A loop tryptophan, set beside a tyrosine, is the most distinctive residue of this site on phage protein GP46. Nearby, a target helix presents two valines and another tyrosine.

Target sequence: MDALLNPATGDYLLNQSAQGIENEVYVRLVTPLGSYWAEPALGSRLHELRRQKDLPRIAVLAKQYAEQALQPILDANRARRINVAASLARRGWLRLDIDGEDMSGRNLSLIHEVRLA

Starting minibinder, 70 residues: SLAGVLRFMDENEGKFDVLKEKYKDNDDPAEIERAIREFVKANSGKYGLPEKDQDFLTPIAVHMFDEAFQ

The predicted pose of the binder on its target:
């Protein structure tokens, strides 16, 4: 609904809608769950993975935590699907590949990396 | 509010790109954070961002900035 009033970016508004979902994804992943004063349910538990020592379990938990953080986007019908894949891109770094589709069928894609140590 | 934060991010993305370019060679993280905080504050009235939302948004923008230089 937001930038629809910007006539100079008509096509951009459609892309911005998909891009707006990407910004929401980013905020929900980067924010420690419980830390946002206005919406304590916003955020993820990804920050807890820095204490996890079992590397294969990190990837499993990262996928689960990211899916939990992004579920409100699906519940609000702002995206038709969101898929998360987690991997350890390199020693000390977690990589999340997020792919999805907005309600108009436009694809979104982003990579989110988290430093573990 | 989250809606205000997201609208701010969406409408000011190009200005964040300008900041990233200006500070791409900067070695002082505190100077970068201060610049970002000032930018958020300067635009806070338009998006209805009380001080608590500014405190929320600033670290997010710093994180985005750090990713751009990795």
């Amino acid at each position: 609904m937001d930038a629809l009033l910007n006539p100079a970016t008509g096509d951009y508004l459609l892309n911005q809608s998909a891009q707006g979902i990407e910004n929401e994804v980013y905020v929900r992943l980067v924010t420690p769950l419980g830390s946002y004063w206005a919406e304590p349910a916003l955020g993820s538990r990804l920050h807890e993975l820095r204490r996890q020592k079992d590397l294969p379990r990190i990837a499993v938990l990262a996928k689960q935590y990211a899916e939990q953080a992004l579920q409100p986007i699906l519940d609000a019908n702002r995206a038709r699907r969101i898929n998360v894949a987690a991997s350890l891109a390199r020693r000390g770094w977690l990589r999340l590949d997020i792919d999805g589709e907005d309600m108009s069928g436009r694809n979104l894609s982003l990579i989110h990396e988290v430093r573990l140590a | 509010s989250l809606a205000g934060v997201l609208r701010f991010m969406d409408e000011n993305e190009g200005k964040f790109d300008v900041l990233k370019e200006k500070y791409k060679d900067n070695d002082d993280p505190a100077e970068i954070e201060r610049a970002i905080r000032e930018f958020v504050k300067a635009n806070s009235g338009k998006y209805g961002l009380p001080e608590k939302d500014q405190d929320f948004l600033t670290p997010i923008a710093v994180h985005m900035f750090d990713e751009a230089f990795q």

Every structure and every effect on binding described here is computed rather than measured. Residues belong to the binder unless assigned to the target.

## Step 1: Positions 10 and 11

The predicted effect of aspartate 10 to proline with glutamate 11 to glutamine is strongly detrimental. Both original residues sit in helix 1 and only graze the target, yet the variant has no reliable placement. Proline probably disrupts the helix, though it is not tested alone.

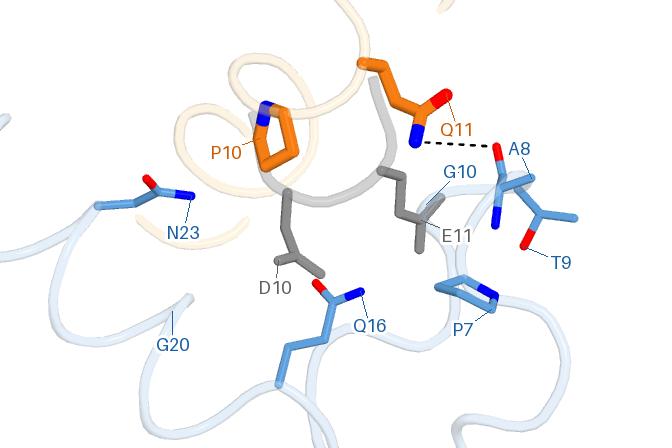
Aspartate 10 to proline and glutamate 11 to glutamine, old side chains gray and new orange, with target Gln16, Gly20 and Asn23 in blue. The close-ups each come from a single predicted structure, whose polar contacts are dashed; the text goes by what most predictions agree on, which may be fewer bonds.

## Step 2: Positions 63 and 64

With histidine 63 to glutamine and methionine 64 to tyrosine, the modelled interaction is roughly preserved. In helix 3, Gln63 still meets target Val30 but loses histidine's hydrogen bond to target Tyr26, while Tyr64 keeps methionine's contacts. A new hydrogen bond from Asp10 to target Asn23 may compensate. Neither mutation is kept.

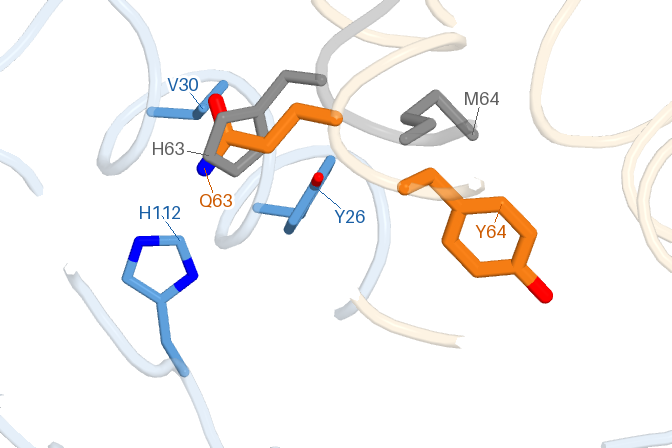
Histidine 63 to glutamine and methionine 64 to tyrosine, with target Tyr26 and Val30.

## Step 3: Positions 53 and 63

With aspartate 53 to glutamate and histidine 63 to asparagine, the binder is expected to bind worse. Asp53 in helix 3 hydrogen-bonds to target Tyr36 and Trp37, and a longer acid may miss that geometry. The variant's pose is uncertain, and Asn63 could also contribute.

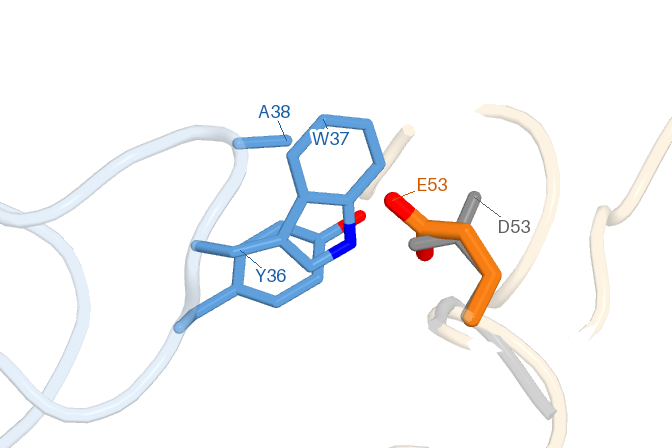
Aspartate 53 to glutamate, overlaid on the earlier pose, with target Tyr36 and Trp37.

## Step 4: Positions 6 and 52

The computed effect of leucine 6 to arginine with lysine 52 to methionine is severely detrimental. Leu6 rests against target Asn23, Glu24 and Val27, and Lys52 against target Trp37. No dependable pose emerges, perhaps because a long, charged arginine fits poorly beside the valine.

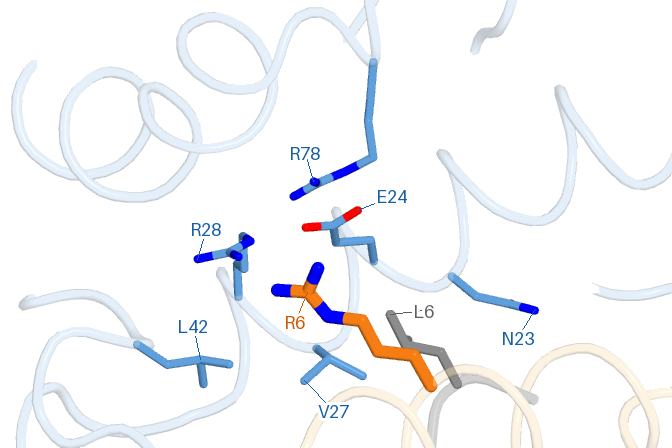
Leucine 6 to arginine, overlaid on the earlier pose, with target Asn23, Glu24 and Val27.

## Step 5: Positions 9 and 52

With methionine 9 to histidine and lysine 52 to tryptophan, the predicted interaction is greatly weakened. Met9 lies against target Asn23 and Val27, and Lys52 along target Trp37. Rigid rings may fit poorly where flexible chains served, but the new contacts are uncertain. The starting design remains the running best.

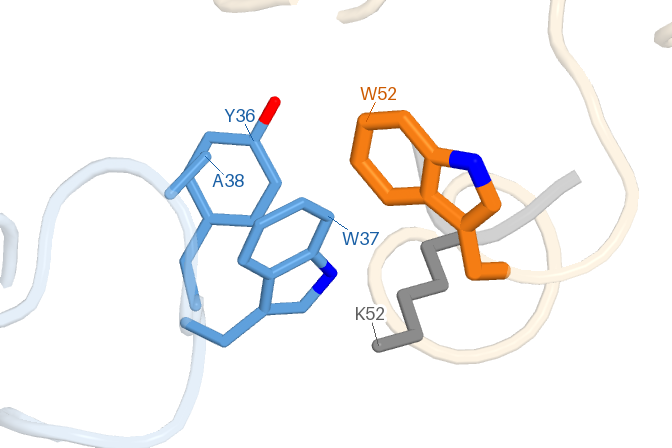
Lysine 52 to tryptophan, with target Tyr36, Trp37 and Ala38.

## Step 6: Positions 13 and 20

With glutamate 13 to phenylalanine and lysine 20 to methionine, the binder is predicted to bind far better. Glu13's hydrogen bond to target Gln19 gives way to a glancing contact, and position 20 has no lasting contact before or after. Asp10 gains a hydrogen bond to the backbone of target Gly20, while helix 3 loses some contacts with target Tyr26 and Val30. These changes do not explain so large a gain. Both helix 1 mutations enter the running best.

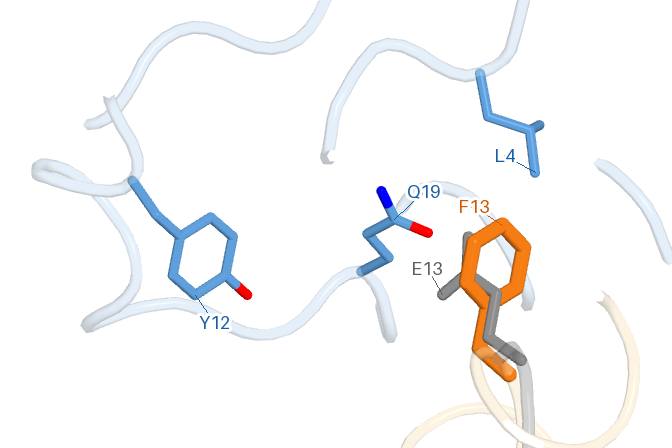
Glutamate 13 to phenylalanine, with target Leu4, Tyr12 and Gln19.

## Step 7: Positions 52 and 53

The modelled effect of lysine 52 to leucine with aspartate 53 to isoleucine is strongly detrimental. The variant cannot be placed reliably. Isoleucine's side chain cannot reproduce Asp53's hydrogen bonds to target Tyr36 and Trp37, suggesting that this aromatic loop needs a polar partner.

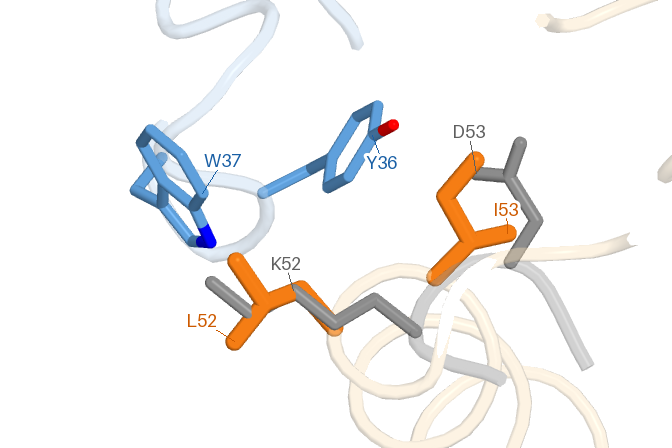
Lysine 52 to leucine and aspartate 53 to isoleucine, with target Tyr36 and Trp37.

## Step 8: Positions 10, 17 and 63

With aspartate 10 to asparagine, aspartate 17 to asparagine and histidine 63 to methionine, the computed interaction is strengthened. Asn10 retains hydrogen bonds to target Gly20 and Asn23, and adds packing and a backbone hydrogen bond at target Ala18. Position 17, previously unengaged, now touches target Leu13 and bonds to its backbone. Unlike charged aspartate, asparagine can donate hydrogen bonds, which may suit these loops.

Met63 trades a hydrogen bond to target Tyr26 for nonpolar contact with target Val30, and Phe56 reaches target Leu42. All three mutations carry forward, their separate contributions unknown.

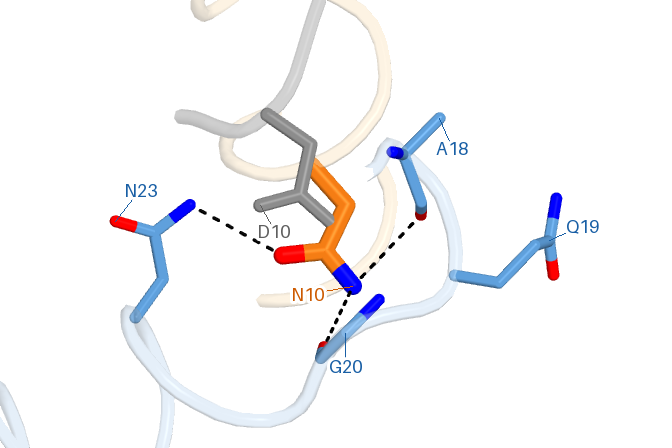
Aspartate 10 to asparagine, with target Ala18, Gly20 and Asn23.

## Step 9: Positions 2 and 17

With leucine 2 to lysine and asparagine 17 to histidine, the binder is expected to bind far worse. Leu2 nestles against target Glu39 and Leu42, its backbone bonded to target Tyr36. Lysine may spoil that packing, or histidine may lose Asn17's hold on target Leu13. No trustworthy pose settles the question.

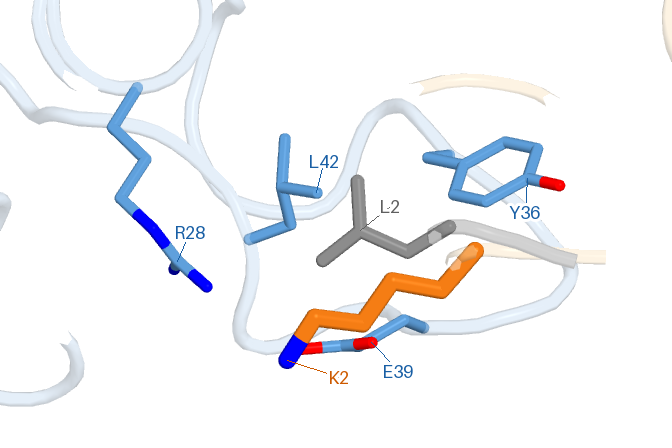
Leucine 2 to lysine, with target Tyr36, Glu39 and Leu42.

## Step 10: Positions 9, 52 and 63

The predicted effect of methionine 9 to asparagine, lysine 52 to tyrosine and methionine 63 to serine is severely detrimental. The original residues cover target Val27, Trp37 and Val30, respectively. Short polar replacements for the methionines probably leave the valines poorly covered, although the new arrangement is unresolved.

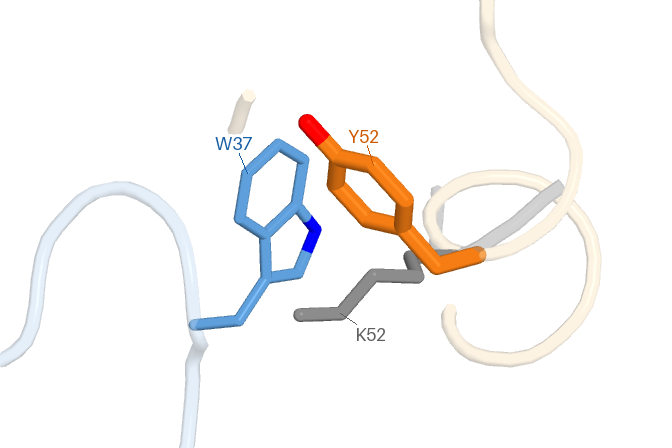
Lysine 52 to tyrosine, overlaid on the earlier pose, with target Trp37.

## Step 11: Positions 56 and 67

With phenylalanine 56 to valine and glutamate 67 to methionine, the modelled interaction is greatly weakened, leaving no clear pose. In helix 3, Phe56 spans target Val27, Thr31, Tyr36 and Leu42, while Glu67 hydrogen-bonds to target Tyr26. Valine is probably too small to replace the ring, and methionine is a poor hydrogen-bond partner.

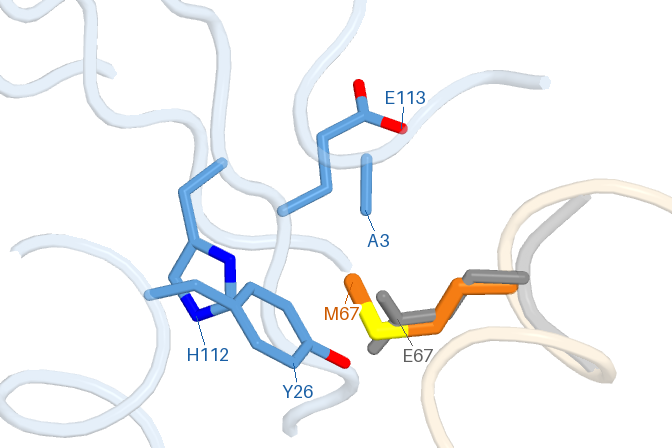
Glutamate 67 to methionine, overlaid on the earlier pose, with target Tyr26, His112 and Glu113.

## Step 12: Positions 21 and 59

With glutamate 21 to glutamine and proline 59 to aspartate, the binder is predicted to bind better. Neither position holds a steady target contact before or after, so direct contacts offer no explanation, but the pose shifts. Removing proline may let helix 3 settle more favorably. Both mutations join the running best.

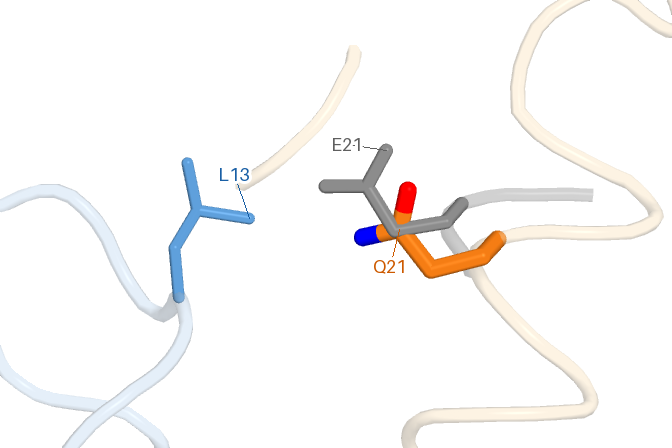
Glutamate 21 to glutamine, with target Leu13.

## Step 13: Positions 5 and 10

The computed effect of valine 5 to phenylalanine with asparagine 10 to glutamine is strongly detrimental. Val5 only brushes target Tyr36, while Asn10 bonds to target Gly20 and Asn23. The variant's placement is uncertain: the ring may crowd the interface, or the longer amide may overshoot its partners.

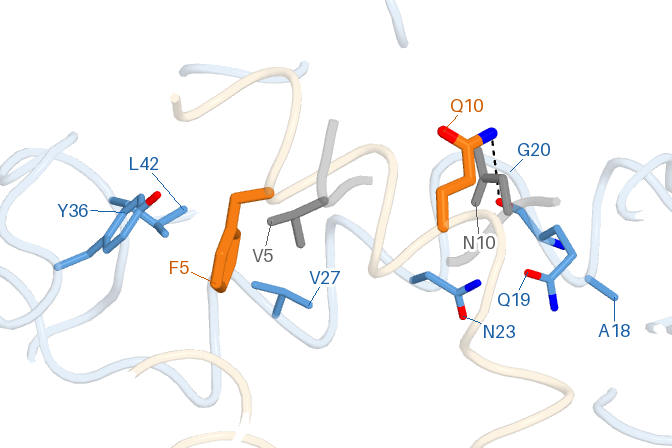
Valine 5 to phenylalanine and asparagine 10 to glutamine, with target Gly20, Asn23 and Tyr36.

## Step 14: Positions 1, 16 and 17

With serine 1 to glutamate, phenylalanine 16 to aspartate and asparagine 17 to tryptophan, the predicted interaction is weakened. Position 1 still only skims the loop around target Tyr36, and position 16 remains unengaged. Asn17 by now rests on target Leu4, a contact Trp17 loses. The pose shifts, parting Leu6 from target Val27 and Asn10 from target Ala18 and Gly20, which suggests that helix 1 is less well seated.

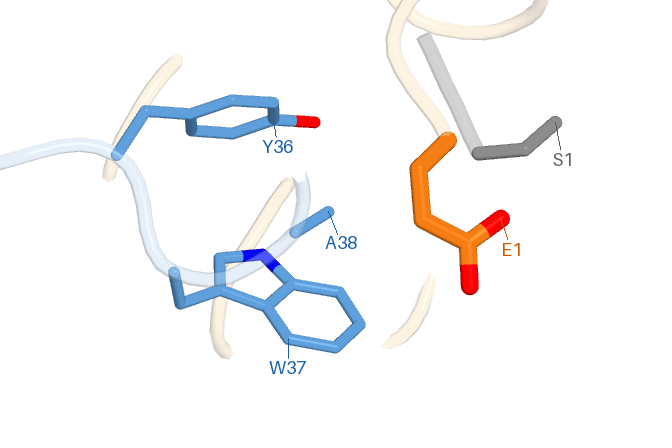
Serine 1 to glutamate, with target Tyr36, Trp37 and Ala38.

## Step 15: Positions 13, 50 and 67

With phenylalanine 13 to methionine, proline 50 to leucine and glutamate 67 to lysine, the binder is expected to bind worse. In the running best, Phe13 lies against target Asp2, Leu4 and Gln16; Met13 keeps only the last. Loop position 50 meets target Trp37 either way. Lys67 leaves target Tyr26 to bond with the backbone of target Glu113. The losses at 13 and 67 are both plausible causes.

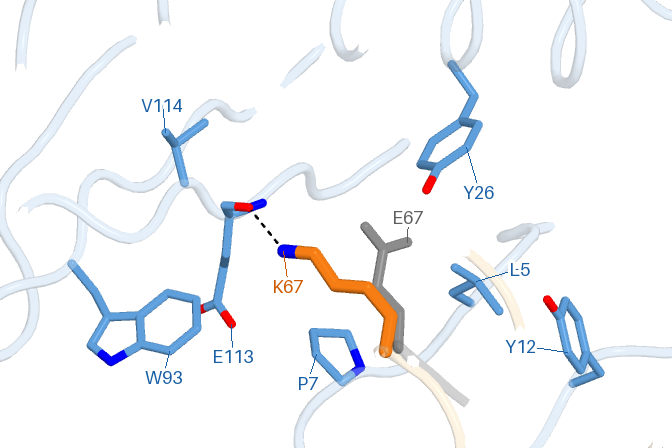
Glutamate 67 to lysine, with target Tyr26 and Glu113.

## Step 16: Positions 60 and 63

The modelled effect of isoleucine 60 to tyrosine with methionine 63 to leucine is detrimental. Position 60 keeps target Val27 but exchanges target Tyr26 for Val30, which position 63 still touches. The bulkier tyrosine may drive the accompanying pose shift. Leu2 gains packing against target Tyr36, but Leu6, Phe13 and Phe56 lose target Val27, Gln16 and Leu42, respectively.

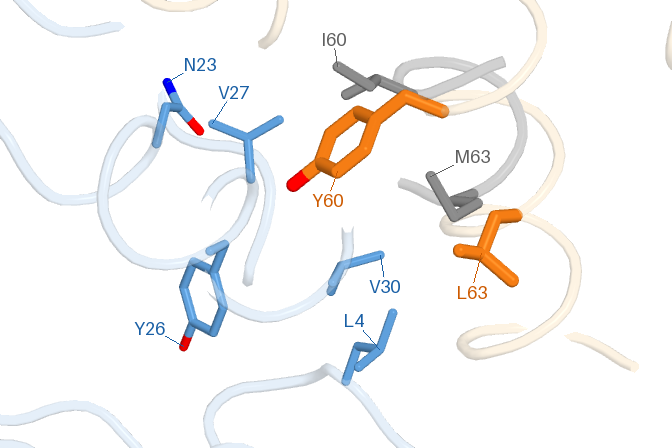
Isoleucine 60 to tyrosine and methionine 63 to leucine, with target Tyr26, Val27 and Val30.

## What the target wants

The best design overall comes from step 12 and carries Asn10, Phe13, Asn17, Met20, Gln21, Asp59 and Met63. It is predicted to bind far better than the start, with a confidently modelled interface.

Final sequence: SLAGVLRFMNENFGKFNVLMQKYKDNDDPAEIERAIREFVKANSGKYGLPEKDQDFLTDIAVMMFDEAFQ

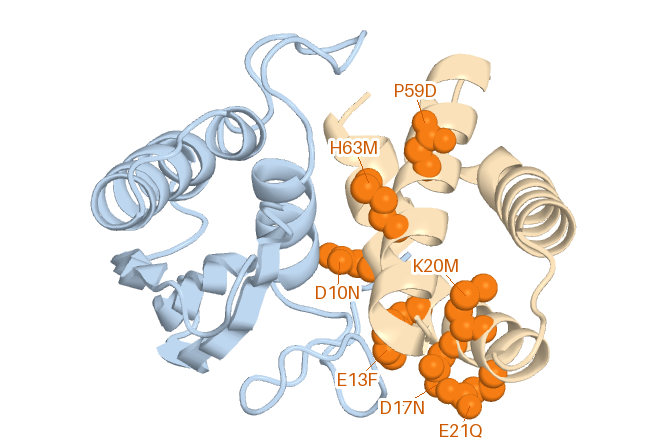
The final complex, target pale blue and binder pale orange, with side chains that differ from the start as orange spheres.

The predictions favor a nonpolar core, with Leu6, Met9, Phe56 and Ile60 around target Val27, flanked by Leu2 on target Leu42 and Met63 on target Val30. At the target's aromatic loop, they favor Asp53 for hydrogen bonds and Lys52 alongside target Trp37. Target Tyr26 takes packing from Met64 and a hydrogen bond from Glu67. The target's N-terminal loops appear to suit short amides at binder positions 10 and 17 and an aromatic ring at 13.

Because mutations come in groups, individual preferences remain inferences. The predictions argue against proline within the contact helices, charged or polar replacements at 2, 6 and 9, a smaller residue at 56, bulky rings at 5, 17, 52 or 60, and lengthening the hydrogen-bonding side chains at 10 and 53.